Biochemist: This site on the DUF4258 domain-containing protein poses a mixed chemical problem: a strand edge offering backbone hydrogen bonds, flanked by acidic, basic and greasy side chains.

The target sequence is MDSPSNRSRTLSEVIPDFGFHKITIRRHAFEQMYIRRISEDDIEEIILTGKVIEQYPDDYPLPSYLICGFARARMLHVVAAFNCDAGDIIVITAYEPDDDHFVSGKTRREL

The starting minibinder is SKEVMRIAREMVEELKAQGKSAREIVDSVINYLRENGVKNLRAFYDEDTGLPVKLSGVPAEVKELMEKVIRESQ

Predicted complex (target, then binder):
């Protein structure tokens, strides 16, 4: 079993020929961004430079990805679907990771 | 190129004069720039309103015109 923290890949490494030009933010994602003070600049930073830490290839209607990275020194998760035919990204949600569930692959604490 | 940018600016003004929506103008200009070699263009849209909320990679003078169109549509 390999440690995922050393070999995580960016979205462009997971999806060859990654050249997005259209990003659509779902209502839920926009609401979460507002509540959590996450900007579109933050979303762009995570999509371009973050690491894919989970993949959901069987998601309907499109495969989706959990991307983890840093924007303005904040660790953020972005969940996005990718339509490779059209090059569109659909942002499903965004948030700061919960320390109770996982933090960059660290052991969960029992409280 | 500078010629591509000049045409893009004229396109914004022409489409606005034709009464096109902010979404139509942004889509048309972004598509033109992409077809003419401008890379790393990104447009962010609010799914519910269909309105653009952020533009990346658009050269400054074209971006300013498009952002003005977007502000005026709200």
């Amino acid at each position: 079993m390999d440690s995922p923290s050393n070999r995580s890949r960016t979205l462009s490494e997971v999806i060859p020929d990654f050249g997005f030009h259209k990003i659509t933010i779902r209502r839920h994602a926009f609401e979460q961004m507002y509540i959590r003070r996450i900007s579109e600049d933050d979303i762009e930073e995570i999509i371009l430079t973050g690491k894919v830490i989970e993949q959901y290839p069987d998601d309907y209607p499109l495969p989706s990805y959990l991307i983890c990275g840093f924007a303005r020194a904040r660790m953020l998760h972005v969940v996005a679907a990718f339509n490779c035919d059209a090059g569109d990204i659909i942002v499903i949600t965004a948030y700061e990771p919960d320390d109770d569930h996982f933090v960059s692959g660290k052991t969960r604490r029992e409280l | 190129s500078k010629e591509v940018m000049r045409i893009a600016r004229e396109m914004v003004e022409e489409l606005k004069a034709q009464g096109k929506s902010a979404r139509e103008i942004v889509d048309s200009v972004i598509n033109y720039l992409r077809e003419n070699g401008v890379k790393n263009l990104r447009a962010f849209y609010d799914e519910d309103t269909g309105l653009p909320v952020k533009l990346s990679g658009v050269p400054a003078e074209v971006k300013e015109l498009m952002e003005k169109v977007i502000r005026e549509s709200q």

How do they meet?

Structural biologist: The structures are predictions, and every verdict on binding is computed from their interfaces, not measured. Binder A43, Y45 and E47 pair with the target backbone at H21, I23 and I25, while binder R42 and K54 form salt bridges with an acidic target helix.

Biochemist: What does A43L + F44Y do?

Structural biologist: Predicted affinity decreases sharply. Both residues lie on the binder's first strand. L43 keeps its backbone bonds and Y44 hydrogen-bonds to target E44, but binder R42 loses its packing against target I23 and L48. The added bulk may displace it.

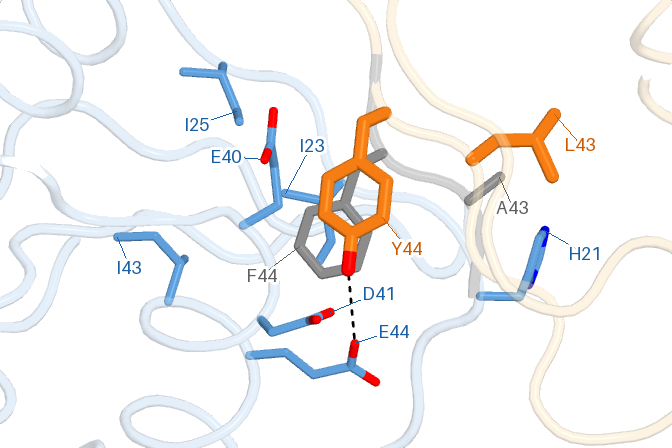
A43L + F44Y near target H21, I23 and E44, with old side chains gray, new ones orange and target residues blue. The close-ups each come from a single predicted structure, whose polar contacts are dashed; the text goes by what most predictions agree on, which may be fewer bonds.

Biochemist: And Y45R + D48P?

Structural biologist: Computed binding goes far down, with no reliable pose. Binder Y45 lay against target K22, and loop residue D48 bridged to target R27. Arginine may repel that lysine, and proline cannot form the salt bridge.

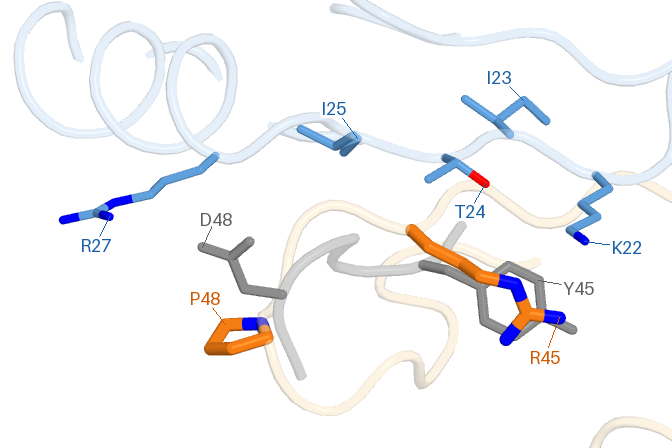
Y45R + D48P, overlaid on the parent's pose, near target K22 and R27.

Biochemist: What about R23K + V53T?

Structural biologist: There is a large decrease in predicted affinity. On the binder's second helix, position 23 no longer crowds target K22 with a like charge. On its second strand, T53 hydrogen-bonds to target E40, where valine only packed. But binder K54 loses packing against target D41 and E44, which may outweigh both changes.

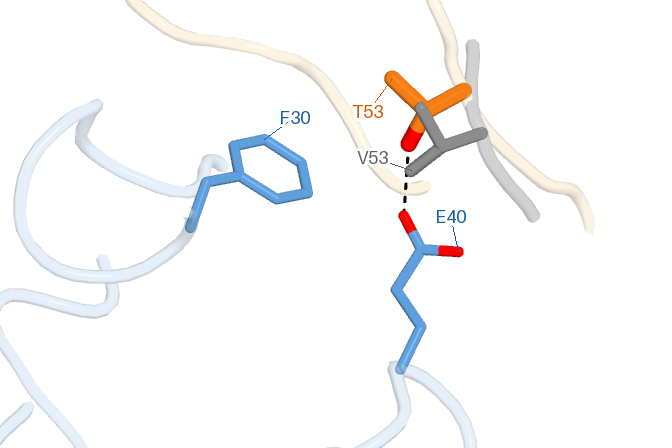
V53T beside target F30 and E40.

Biochemist: How does K2S + S28T fare?

Structural biologist: Predicted affinity increases, and this becomes the parent sequence. Neither helical position touches the target steadily, before or after. Binder R42 gains a hydrogen bond to the target's F20 backbone while some packing elsewhere disappears, so the contacts offer no clear explanation.

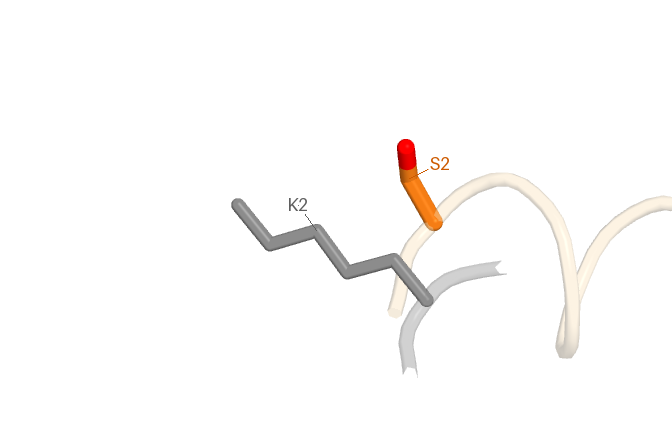
K2S, with no target residue close enough to draw.

Biochemist: What happens with R34K + A43K?

Structural biologist: Computed binding goes down steeply, and the pose becomes uncertain. R34, on the binder's second helix, rested against target H21, and A43 paired with that residue's backbone. A long, charged side chain at 43 may fit poorly there, though the mutations are not separated.

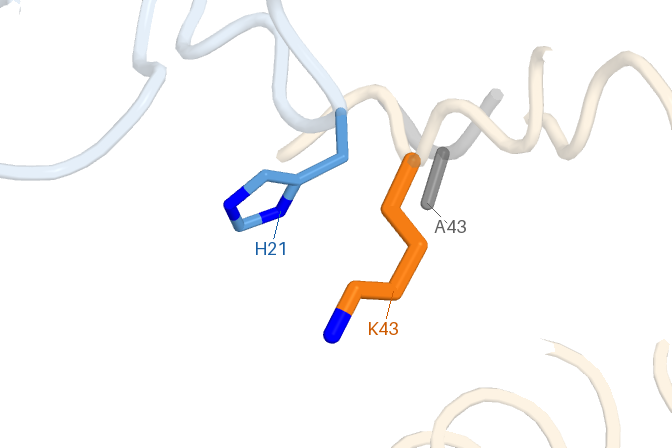
A43K beside target H21.

Biochemist: And R34T + Y45W?

Structural biologist: Predicted affinity decreases greatly. The short threonine hardly reaches target H21. Tryptophan keeps the strand pairing but lies against target T24 instead of K22, and binder S56 loses its hydrogen bond to target E44. A new salt bridge from binder D27 to target K22 apparently cannot compensate.

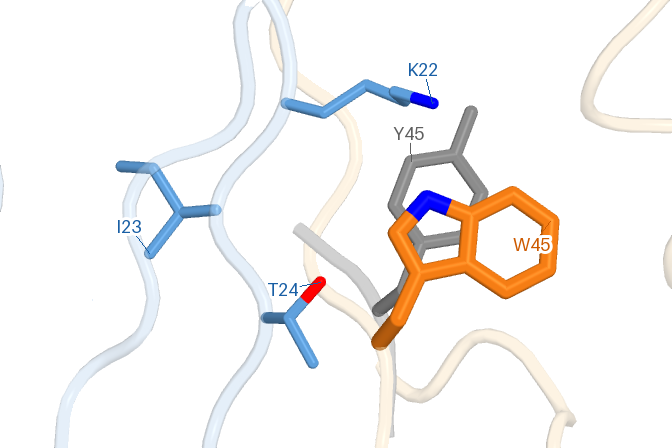
Y45W near target K22, I23 and T24.

Biochemist: What comes of R34S + S56G?

Structural biologist: Down goes computed binding, by a wide margin. Serine only grazes target H21, and glycine on the second strand lacks the hydroxyl that bonded to target E44. Binder R42 also lets go of the target's F20 backbone. Both truncations plausibly contribute.

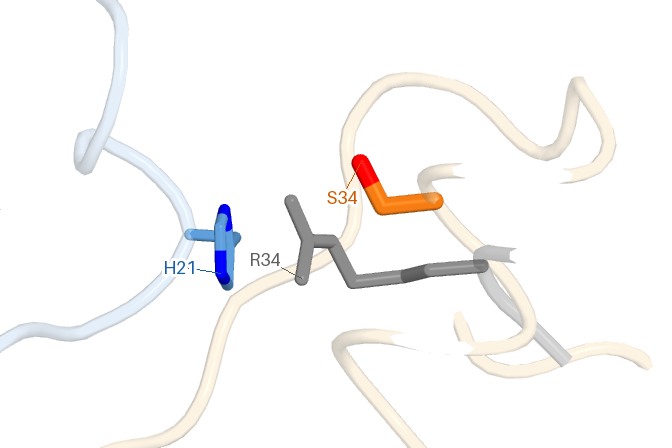
R34S beside target H21.

Biochemist: How about F44S + D46E?

Structural biologist: Predicted affinity decreases substantially. Binder F44 covered target I23, E40 and E44, whereas serine just brushes I23. Position 46, further along the strand, meets target F30 either way, so losing the ring is the likelier cause.

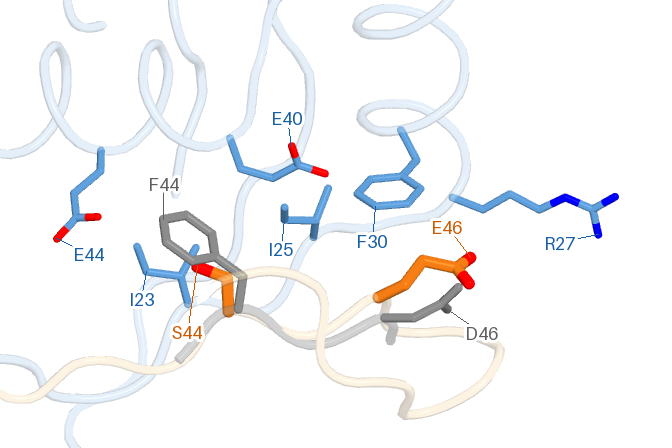
F44S + D46E near target I23, F30, E40 and E44.

Biochemist: What does R42F + E47D give?

Structural biologist: Computed binding goes down, though not drastically. In the binder loop, D47 preserves glutamate's contacts, including a salt bridge to target R26. F42 packs against target F20, H21, I23 and L48 but forfeits arginine's bonds to E44 and the F20 backbone. Packing alone may not suffice.

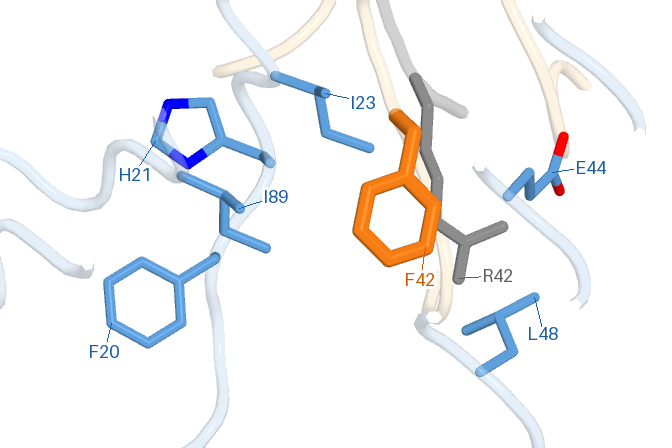
R42F among target F20, H21, I23, E44 and L48.

Biochemist: And R42E + Y45G?

Structural biologist: Predicted affinity decreases heavily, leaving no trustworthy pose. Glutamate would put a negative charge beside target E44, formerly arginine's partner. Glycine removes the ring from target K22 and probably loosens the pairing strand.

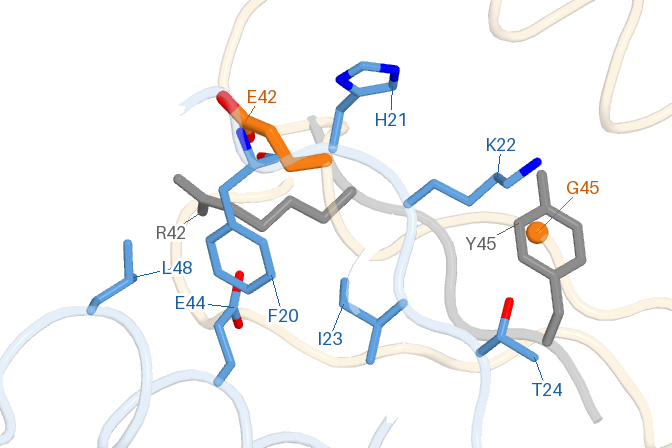
R42E + Y45G, overlaid on the parent's pose, near target K22 and E44.

Biochemist: What is the result of L41E + D46S?

Structural biologist: Computed binding goes down a long way. Binder loop residue 41, previously just brushing target H21, gains a backbone hydrogen bond to it, and S46 still meets target F30. The contacts leave this drop unexplained.

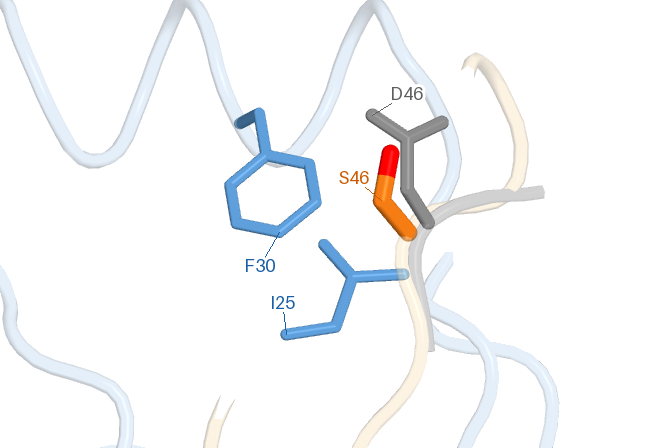
D46S near target I25 and F30.

Biochemist: What about R34F + A43E?

Structural biologist: A large decrease in predicted affinity follows, with no dependable pose. Both binder positions adjoined target H21, one through packing and one through backbone pairing. A rigid ring and a charged replacement for alanine may crowd that corner.

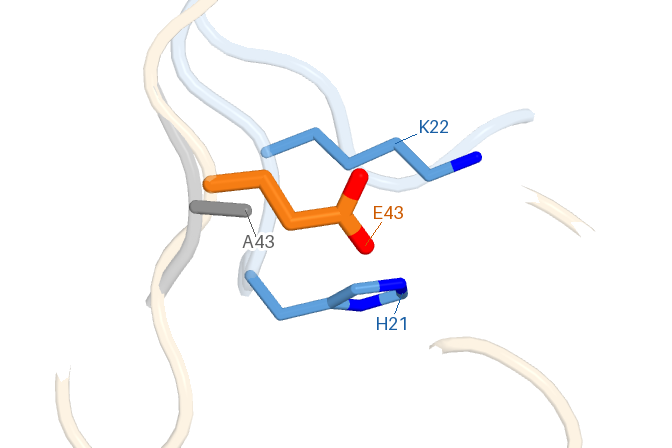
A43E near target H21 and K22.

Biochemist: How does R34L + R42H fare?

Structural biologist: Computed binding goes up, and both mutations join the parent sequence. Leucine still packs against target H21. Histidine retains packing against target F20, H21, E44 and L48, loses the F20 backbone bond, and trades the E44 salt bridge for a hydrogen bond. A polar ring may suit this partly greasy, partly acidic patch, but either mutation could be responsible.

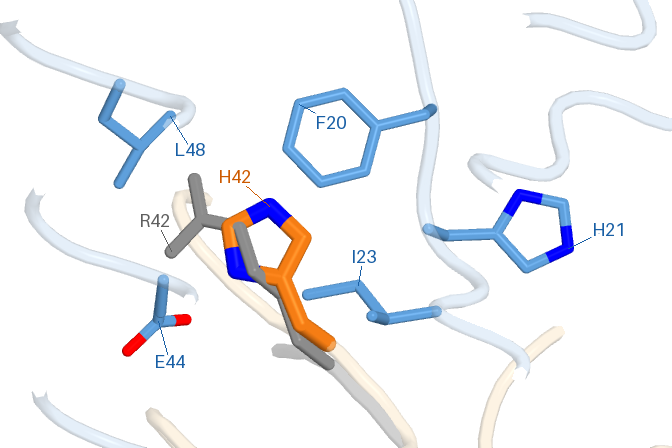
R42H among target F20, H21, E44 and L48.

Biochemist: And E47L + V53K?

Structural biologist: Predicted affinity decreases sharply, and no pose is convincing. Leucine cannot reproduce binder E47's salt bridge to target R26, and lysine brings charge to where binder V53 now touches target F30. Either mismatch could matter.

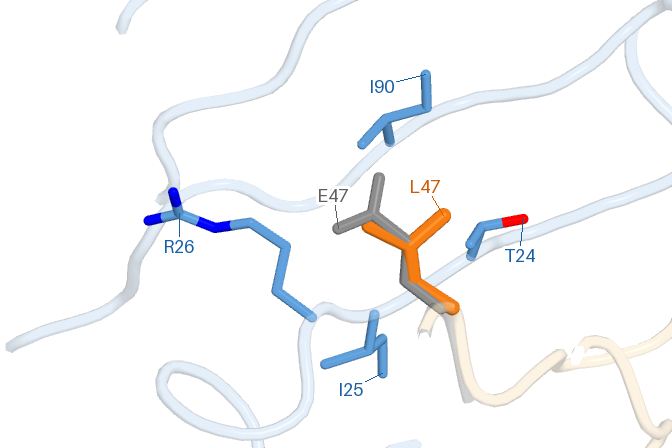
E47L near target T24, I25 and R26.

Biochemist: What does D46T + S56Q do?

Structural biologist: Computed binding goes far down, and the binder's placement is unresolved. Its D46 lay against target F30, and its S56 bonded to target E44. Glutamine may be too long for that bond, though threonine's branching could also interfere.

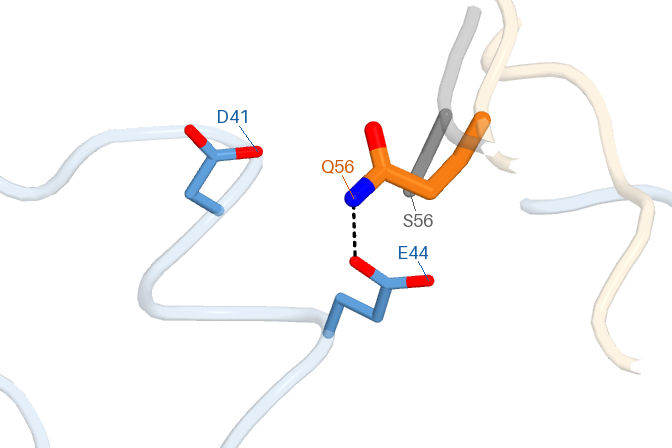
S56Q near target D41 and E44.

Biochemist: What happens with L34A + L41H?

Structural biologist: The decrease in predicted affinity is large. Alanine still touches target H21, as binder I30 now does, while H41 only skims target F20 and H21. Binder H42 loses its packing against target E44, suggesting that this end of the interface shifts.

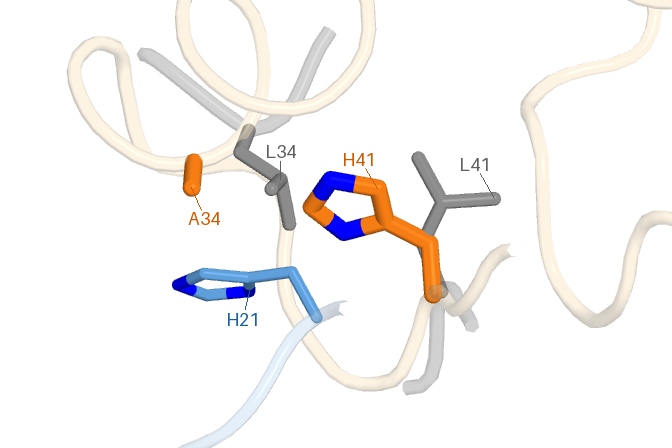
L34A + L41H beside target H21.

Biochemist: Which design comes out best?

Structural biologist: The one carrying K2S + S28T + R34L + R42H. Its predicted affinity is far above the starting design's, and its interface is modelled with confidence.

Its sequence is SSEVMRIAREMVEELKAQGKSAREIVDTVINYLLENGVKNLHAFYDEDTGLPVKLSGVPAEVKELMEKVIRESQ

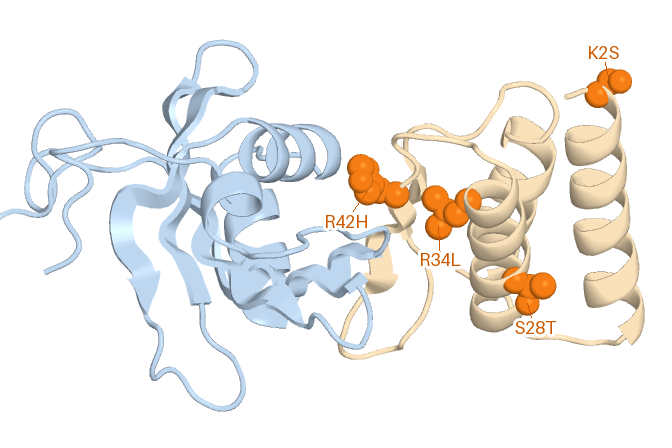
The final complex, with the target pale blue, the binder pale orange and side chains differing from the start as orange spheres.

Biochemist: So what does this target want?

Structural biologist: The predictions favor backbone pairing from binder positions 43, 45 and 47 to target H21, I23 and I25. Around that, they favor leucine at binder 34 against target H21, a ring that can hydrogen-bond at 42 toward target E44, alanine at 43, phenylalanine at 44 over target I23, and tyrosine at 45 along target K22. The binder also keeps an acid at 47 for target R26, D46 and V53 against target F30, K54 for target D41, and a short hydroxyl at 56 for target E44.

They disfavor enlarging binder 43, shrinking 34 or 44, replacing L41, putting an acid at 42, and removing the charge at 47. Every round pairs its mutations, so each single-position preference remains an inference.